Side-chain changes in a nanobody modelled against a bacterial DUF5655 domain-containing protein

Target sequence: MPTASNKMIGDFSGKPASAAMYTAIESYVMSLGAVTKHLTAQVSFSVNRKFLWVWAYEKTADGTLFLNVRLDRSMEDPHFHRVDQVSANRWNHHVVVKTMEAAESGWLRDLIRAGHEFAAQ

Starting nanobody sequence: QVQLVESGGGLVQAGGSLRLSCAASGIIFNIFNMAWYRQDPGKQRALVARIYYFDITEYDDSVKGRFTISRDNAKNTVHLQMNSLKPEDTAVYYCNANDFDDDDEYWGQGTQVTVSS

The site on the DUF5655 protein consisted of strands carrying aromatic (Trp53, Trp55, His94) and basic (Arg70, Arg82) side chains, bordered by loops bearing Ala41, Gln42, Lys50 and Tyr57. All structures and outcomes described here were computed, and none was measured at the bench. Numbering runs sequentially along each chain, without an antibody scheme. Each mutant was built on and compared with the current lead, initially the starting nanobody.

The first mutant combined I56N and E58K in CDR2, and its predicted affinity decreased. Ile56 had rested against target Tyr57, while binder Glu58 only grazed the surface near target Lys7. The mutant could not be placed reliably, so either the lost hydrophobic contact or the reversed charge may have been responsible.

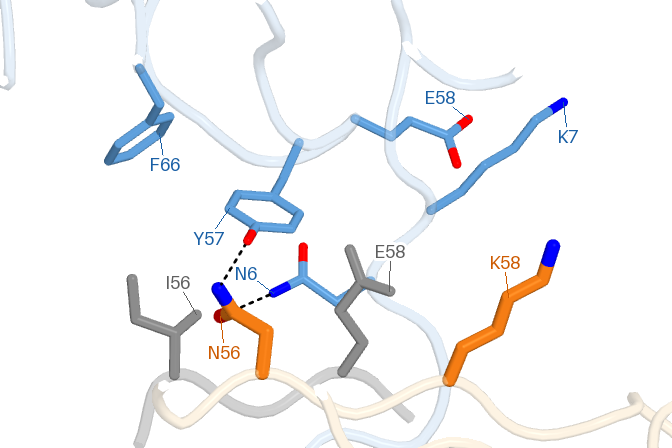
I56N and E58K near target Lys7, Tyr57 and Glu58, with old side chains in gray, new ones in orange and target residues in blue. Dashes in these pictures mark polar contacts in a single prediction; some don't hold up in repeat predictions, and the text doesn't count them.

With N30D in CDR1, predicted affinity also decreased. Asn30 had made only glancing contact with target Arg82. An acid might have been expected to suit that neighbor, but no dependable complex emerged, and the contacts did not explain why.

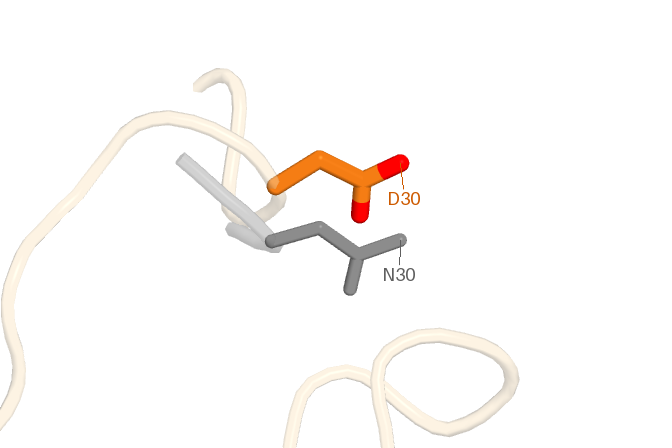
N30D, with no target residue near enough to be drawn.

Pairing Y52R with F54D in CDR2 lowered predicted affinity. Both original rings had leaned on target Tyr57, and Phe54 also on target Trp55 and His94. The binding mode became uncertain, plausibly because two aromatic contacts were exchanged for charges at once.

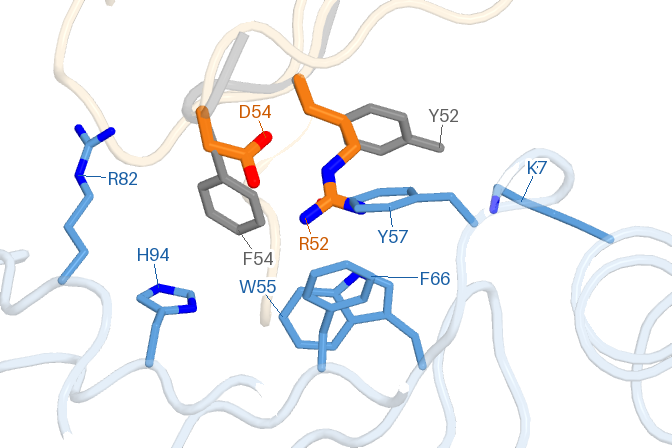
Y52R and F54D laid onto the earlier pose, with target Trp55, Tyr57 and His94.

F100W in CDR3 brought a decrease in predicted affinity. Phe100 had lain against target Ala41 and Gln42. No reliable pose was found with the larger indole, which may not have fitted the interface as it was then arranged.

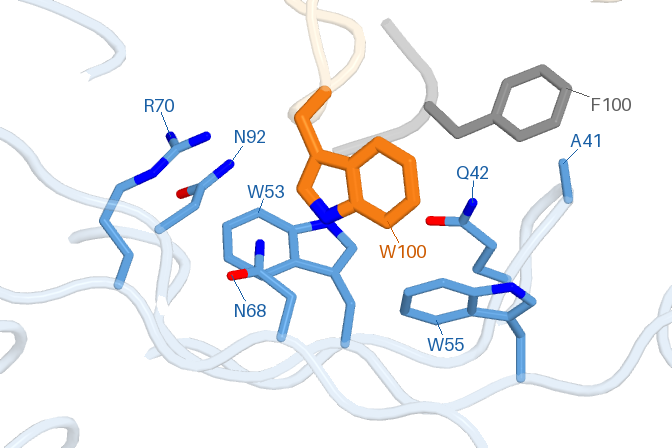
F100W beside target Ala41, Gln42, Trp53 and Trp55.

For E58R in CDR2 with D101I in CDR3, predicted affinity fell. Binder Glu58 had been peripheral, whereas Asp101 had hydrogen-bonded to target Asn68 and Asn92 and contacted target Trp53. An isoleucine side chain cannot form hydrogen bonds, a possible cause of the unresolved pose, although the arginine may have contributed.

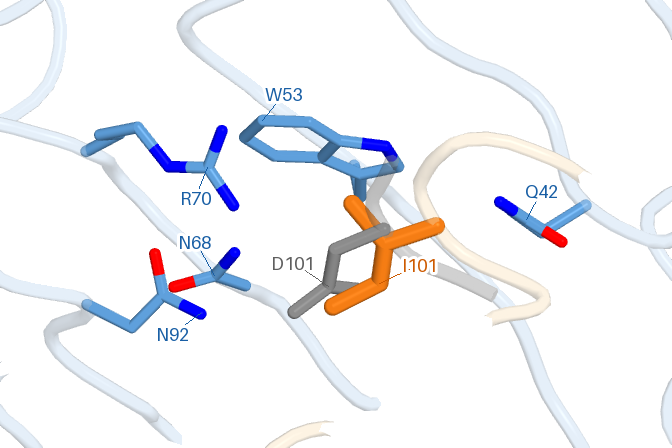
D101I near target Trp53, Asn68 and Asn92.

Combining F29S in CDR1 with F100W increased predicted affinity, and this mutant became the current lead. Phe29 had lacked a steady contact, but Ser29 hydrogen-bonded to the backbone of target Gln85 and touched Val86. In a shifted pose, Trp100 lay against target Gln42, Trp53, Trp55, Asn68 and His94, with a backbone hydrogen bond to Trp53. Binder Asn30 and Asp101 now both engaged target Arg70. Since F100W alone had been unfavorable, the serine probably permitted an arrangement in which the indole reached the aromatic patch.

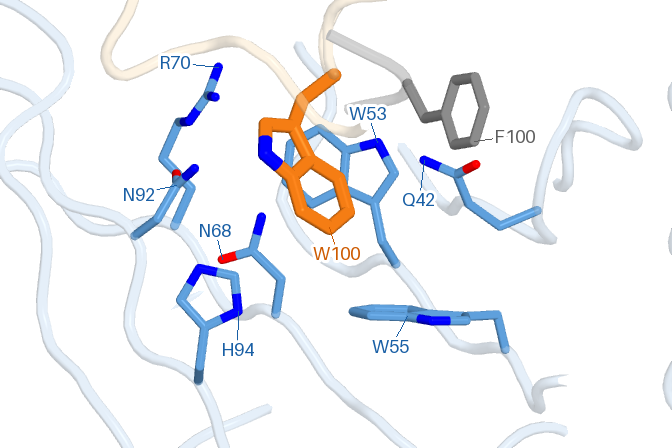
F100W among target Gln42, Trp53, Trp55, Asn68 and His94.

Y52M in CDR2 together with D101S reduced predicted affinity sharply. Tyr52 had hydrogen-bonded to target Lys7 and lain against Tyr57, and Asp101 had formed a salt bridge with target Arg70. The replacements lacked the phenol and the charge behind those interactions, and no trustworthy pose remained.

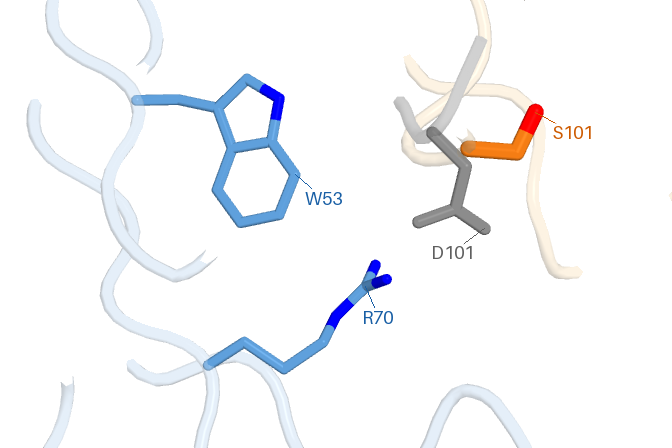
D101S beside target Trp53 and Arg70.

Y53K in CDR2 plus D101N likewise caused a large decrease in predicted affinity. Tyr53 had packed against target Arg82 and His94 and hydrogen-bonded to both, as well as to Asp84. The complex was poorly defined, perhaps because lysine brought positive charge toward Arg82 while asparagine removed the charge facing target Arg70.

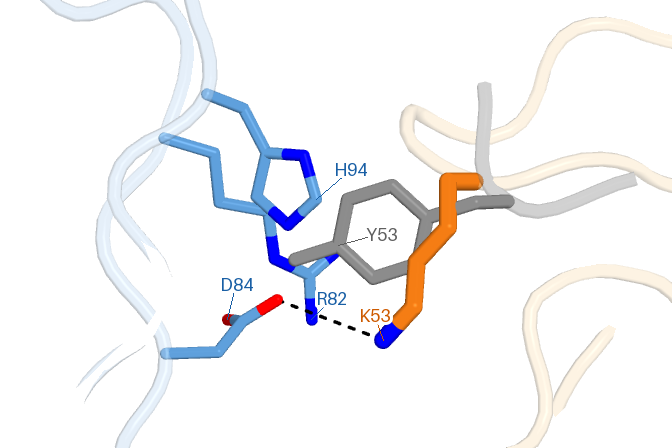
Y53K near target Arg82, Asp84 and His94.

When S29F and N30D were introduced into CDR1, predicted affinity declined. Ser29 had bonded to the backbone of target Gln85, and Asn30 to target Arg70, but the mutant had no dependable pose. The outcome agreed with both earlier results involving Phe29 alongside Trp100 and aspartate at position 30, without separating them.

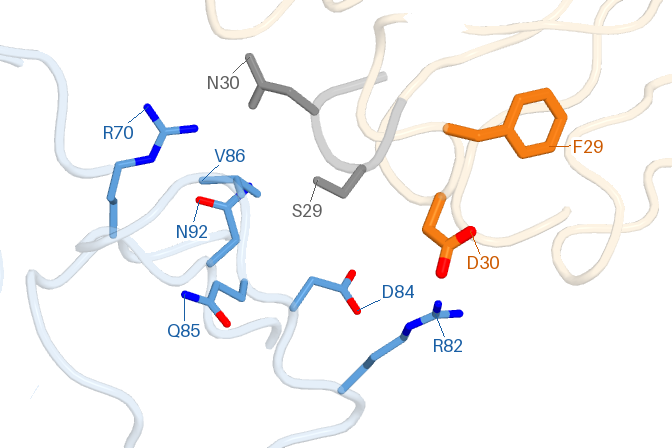
S29F and N30D laid onto the earlier pose, with target Arg70, Gln85 and Val86.

The CDR3 pair D102Y and D103N decreased predicted affinity. Asp102 had merely brushed target Lys50, and Tyr102 found a contact with target Ala41. However, Asn103 lost the hydrogen bond and packing that Asp103 had made with target Thr40, and binder Trp100 left target Gln42. These losses apparently outweighed the gains, which included a salt bridge from binder Asp101 to Lys50.

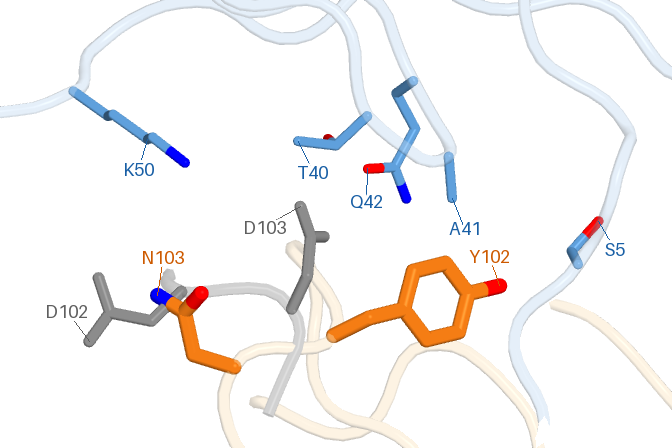
D102Y and D103N near target Thr40, Ala41 and Lys50.

At the same positions, D102N and D103L produced a steep drop in predicted affinity. No convincing pose was obtained. Leucine could not reproduce the side-chain hydrogen bonding of Asp103 to target Thr40, and both pairs removed two negative charges near target Lys50, suggesting a preference for acidity here.

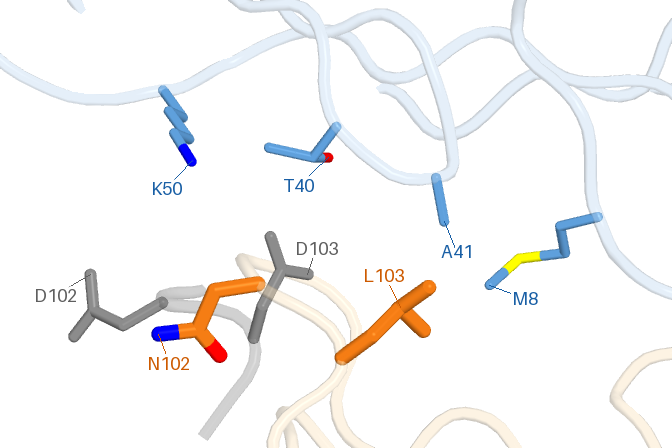
D102N and D103L near target Thr40, Ala41 and Lys50.

Y53R in CDR2 lowered predicted affinity. In place of the tyrosine's packing and hydrogen bonds, arginine formed a salt bridge with target Asp84 but sat close to the like charge of target Arg82. The pose shifted, and binder Phe54 lost contact with target Trp55. A neutral ring seemed better suited to these mixed charges.

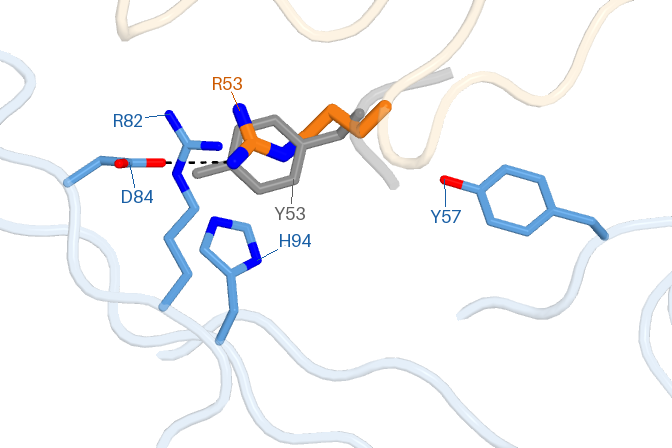
Y53R beside target Arg82, Asp84 and His94.

N33S in CDR1 and E105D in CDR3 together raised predicted affinity, and both were carried forward. Neither position held a steady target contact before or after. Elsewhere, binder Asn30 gained a hydrogen bond to target Asn92, and binder Tyr52 and Ile56 reached target Trp55 as Trp100 left it. The effect was presumably indirect and could not be assigned to either mutation.

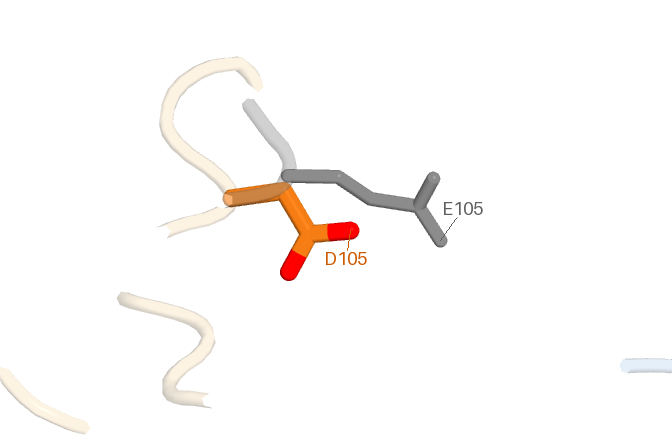
E105D, with no target residue within drawing distance.

With S29Q in CDR1 and D101H in CDR3, predicted affinity fell markedly. Ser29 had bonded to the backbone of target Gln85, and Asp101 had paired with target Arg70. The mutant could not be positioned with confidence, possibly because glutamine was too long or because histidine offered no negative charge.

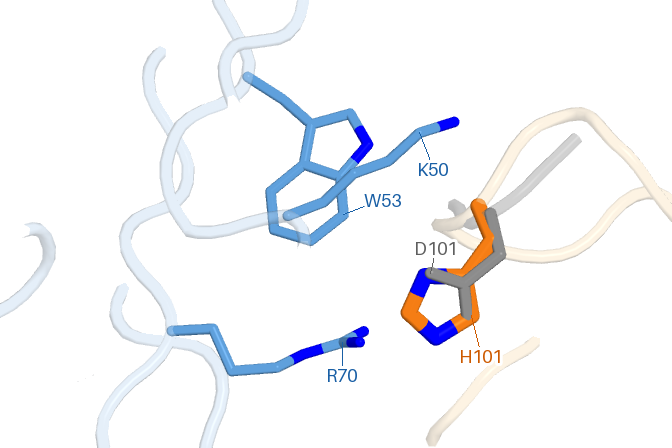
D101H laid onto the earlier pose, with target Lys50, Trp53 and Arg70.

I56L in CDR2 left predicted affinity essentially unchanged, and the current lead was kept. Ile56 had touched target Trp55, Tyr57 and Phe66, whereas leucine retained only Tyr57. In the shifted pose, binder Tyr53 exchanged hydrogen bonds for packing against target Trp55. Either aliphatic shape appeared acceptable.

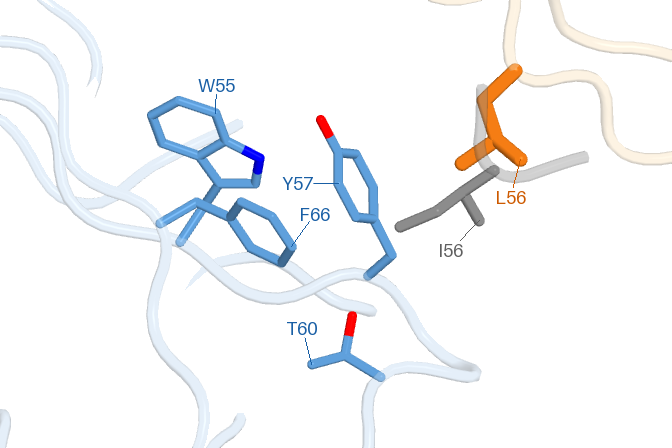
I56L near target Trp55, Tyr57 and Phe66.

D101S on its own greatly decreased predicted affinity. Ser101 made a backbone hydrogen bond to target Lys50, but the salt bridge to target Arg70 was gone, as was the bond from binder Asn30 to target Asn92. This single mutation implicated the carboxylate, in keeping with every other mutant that had replaced Asp101.

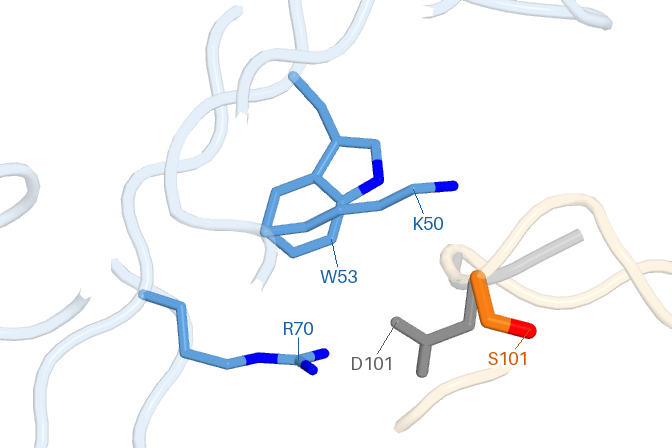
D101S with target Lys50, Trp53 and Arg70.

M34I in CDR1 with F54N in CDR2 increased predicted affinity, giving a new lead. Position 34 had no stable target contact in either form. Phe54 had packed against target Trp55, Phe66 and His81, whereas Asn54 hydrogen-bonded to target Tyr57. The pose shifted, bringing binder Tyr53 onto target Trp55 and binder Phe32 onto target Ala41, while binder Ser29 switched to the backbone of target Val86. A ring at position 54 was thus dispensable, although the contribution of each mutation remained unknown.

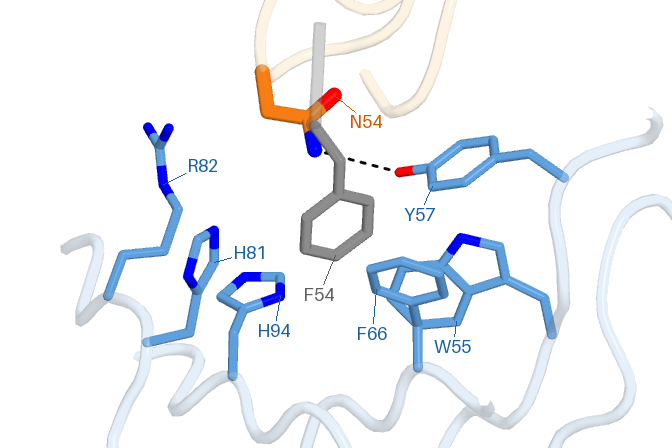
F54N among target Trp55, Tyr57, Phe66 and His81.

After N54E in CDR2, predicted affinity stayed about level, so asparagine was retained. Glutamate replaced the hydrogen bond to target Tyr57 with one to target His81 and packed against Tyr57 and Phe66. Gains and losses elsewhere seemed to balance, indicating that this position tolerated more than one polar side chain.

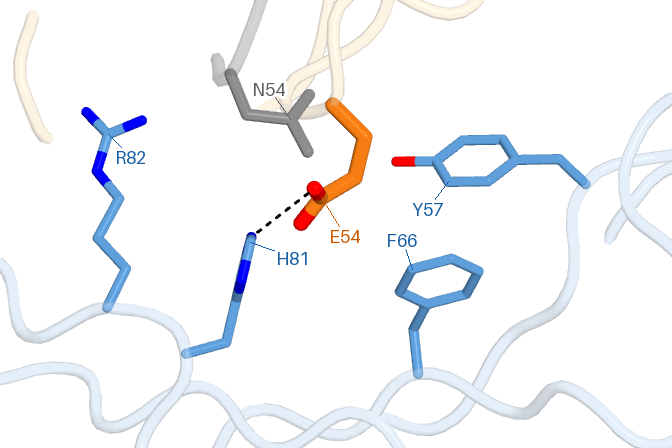
N54E beside target Tyr57, Phe66 and His81.

N98V in CDR3 increased predicted affinity and was adopted. Asn98 had only skimmed target Asn6 and Ala41, while valine settled against Ala41. A small nonpolar side chain probably matched the alanine methyl group better than an amide did.

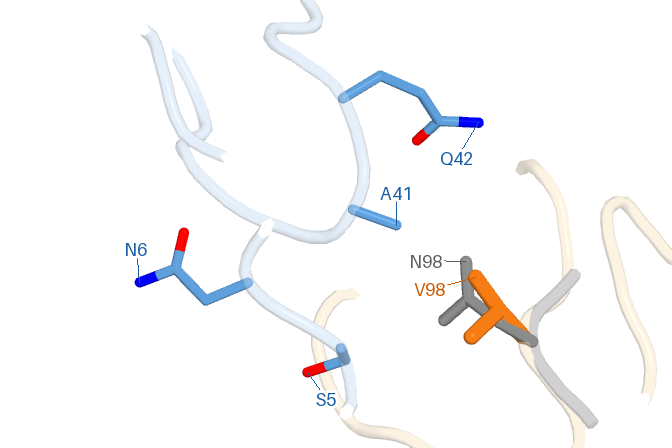
N98V near target Asn6, Ala41 and Gln42.

This mutant was the best design overall, carrying F29S, N33S, M34I, F54N, N98V, F100W and E105D. Its predicted affinity was far above that of the starting nanobody, and its interface was modelled with confidence.

Final nanobody sequence: QVQLVESGGGLVQAGGSLRLSCAASGIISNIFSIAWYRQDPGKQRALVARIYYNDITEYDDSVKGRFTISRDNAKNTVHLQMNSLKPEDTAVYYCNAVDWDDDDDYWGQGTQVTVSS

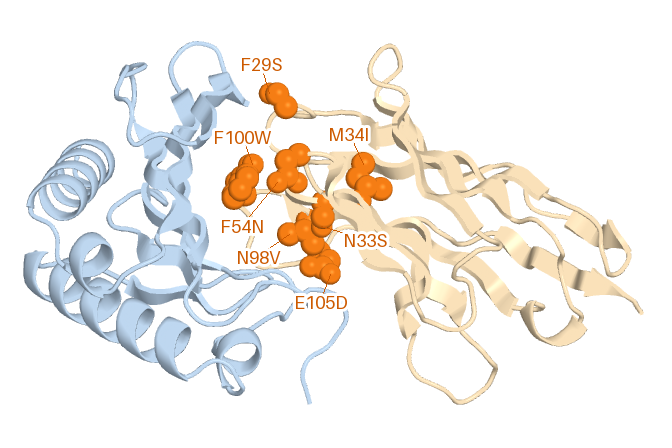
The final complex, with the target in pale blue, the binder in pale orange and side chains differing from the start as orange spheres.

Taken together, the predictions favored an aromatic core flanked by acidic CDR3 residues. Binder Trp100 covered target Trp53, Trp55 and His94, but was favorable only in designs that also carried the small Ser29, which bonded to the target backbone around Val86. Binder Tyr53 supplied a neutral ring against target Arg82 and His94. The clearest charge preference was for binder Asp101 opposite target Arg70, with support from Asp103, which in the final model met target His38, Thr40 and Lys50.

Around that core, the predictions favored a neutral amide at binder position 30, a small hydrophobe at 98 against target Ala41, and an aliphatic residue at 56 against target Tyr57, with Tyr52 retained beside it. Position 54 accepted asparagine or glutamate. The changes to avoid, on this computed evidence, were loss of the charge at 101, joint removal of the acids at 102 and 103, and a basic residue at 53. Larger side chains at 29 and basic ones at 58 were also suspect, although those substitutions were made only alongside other mutations.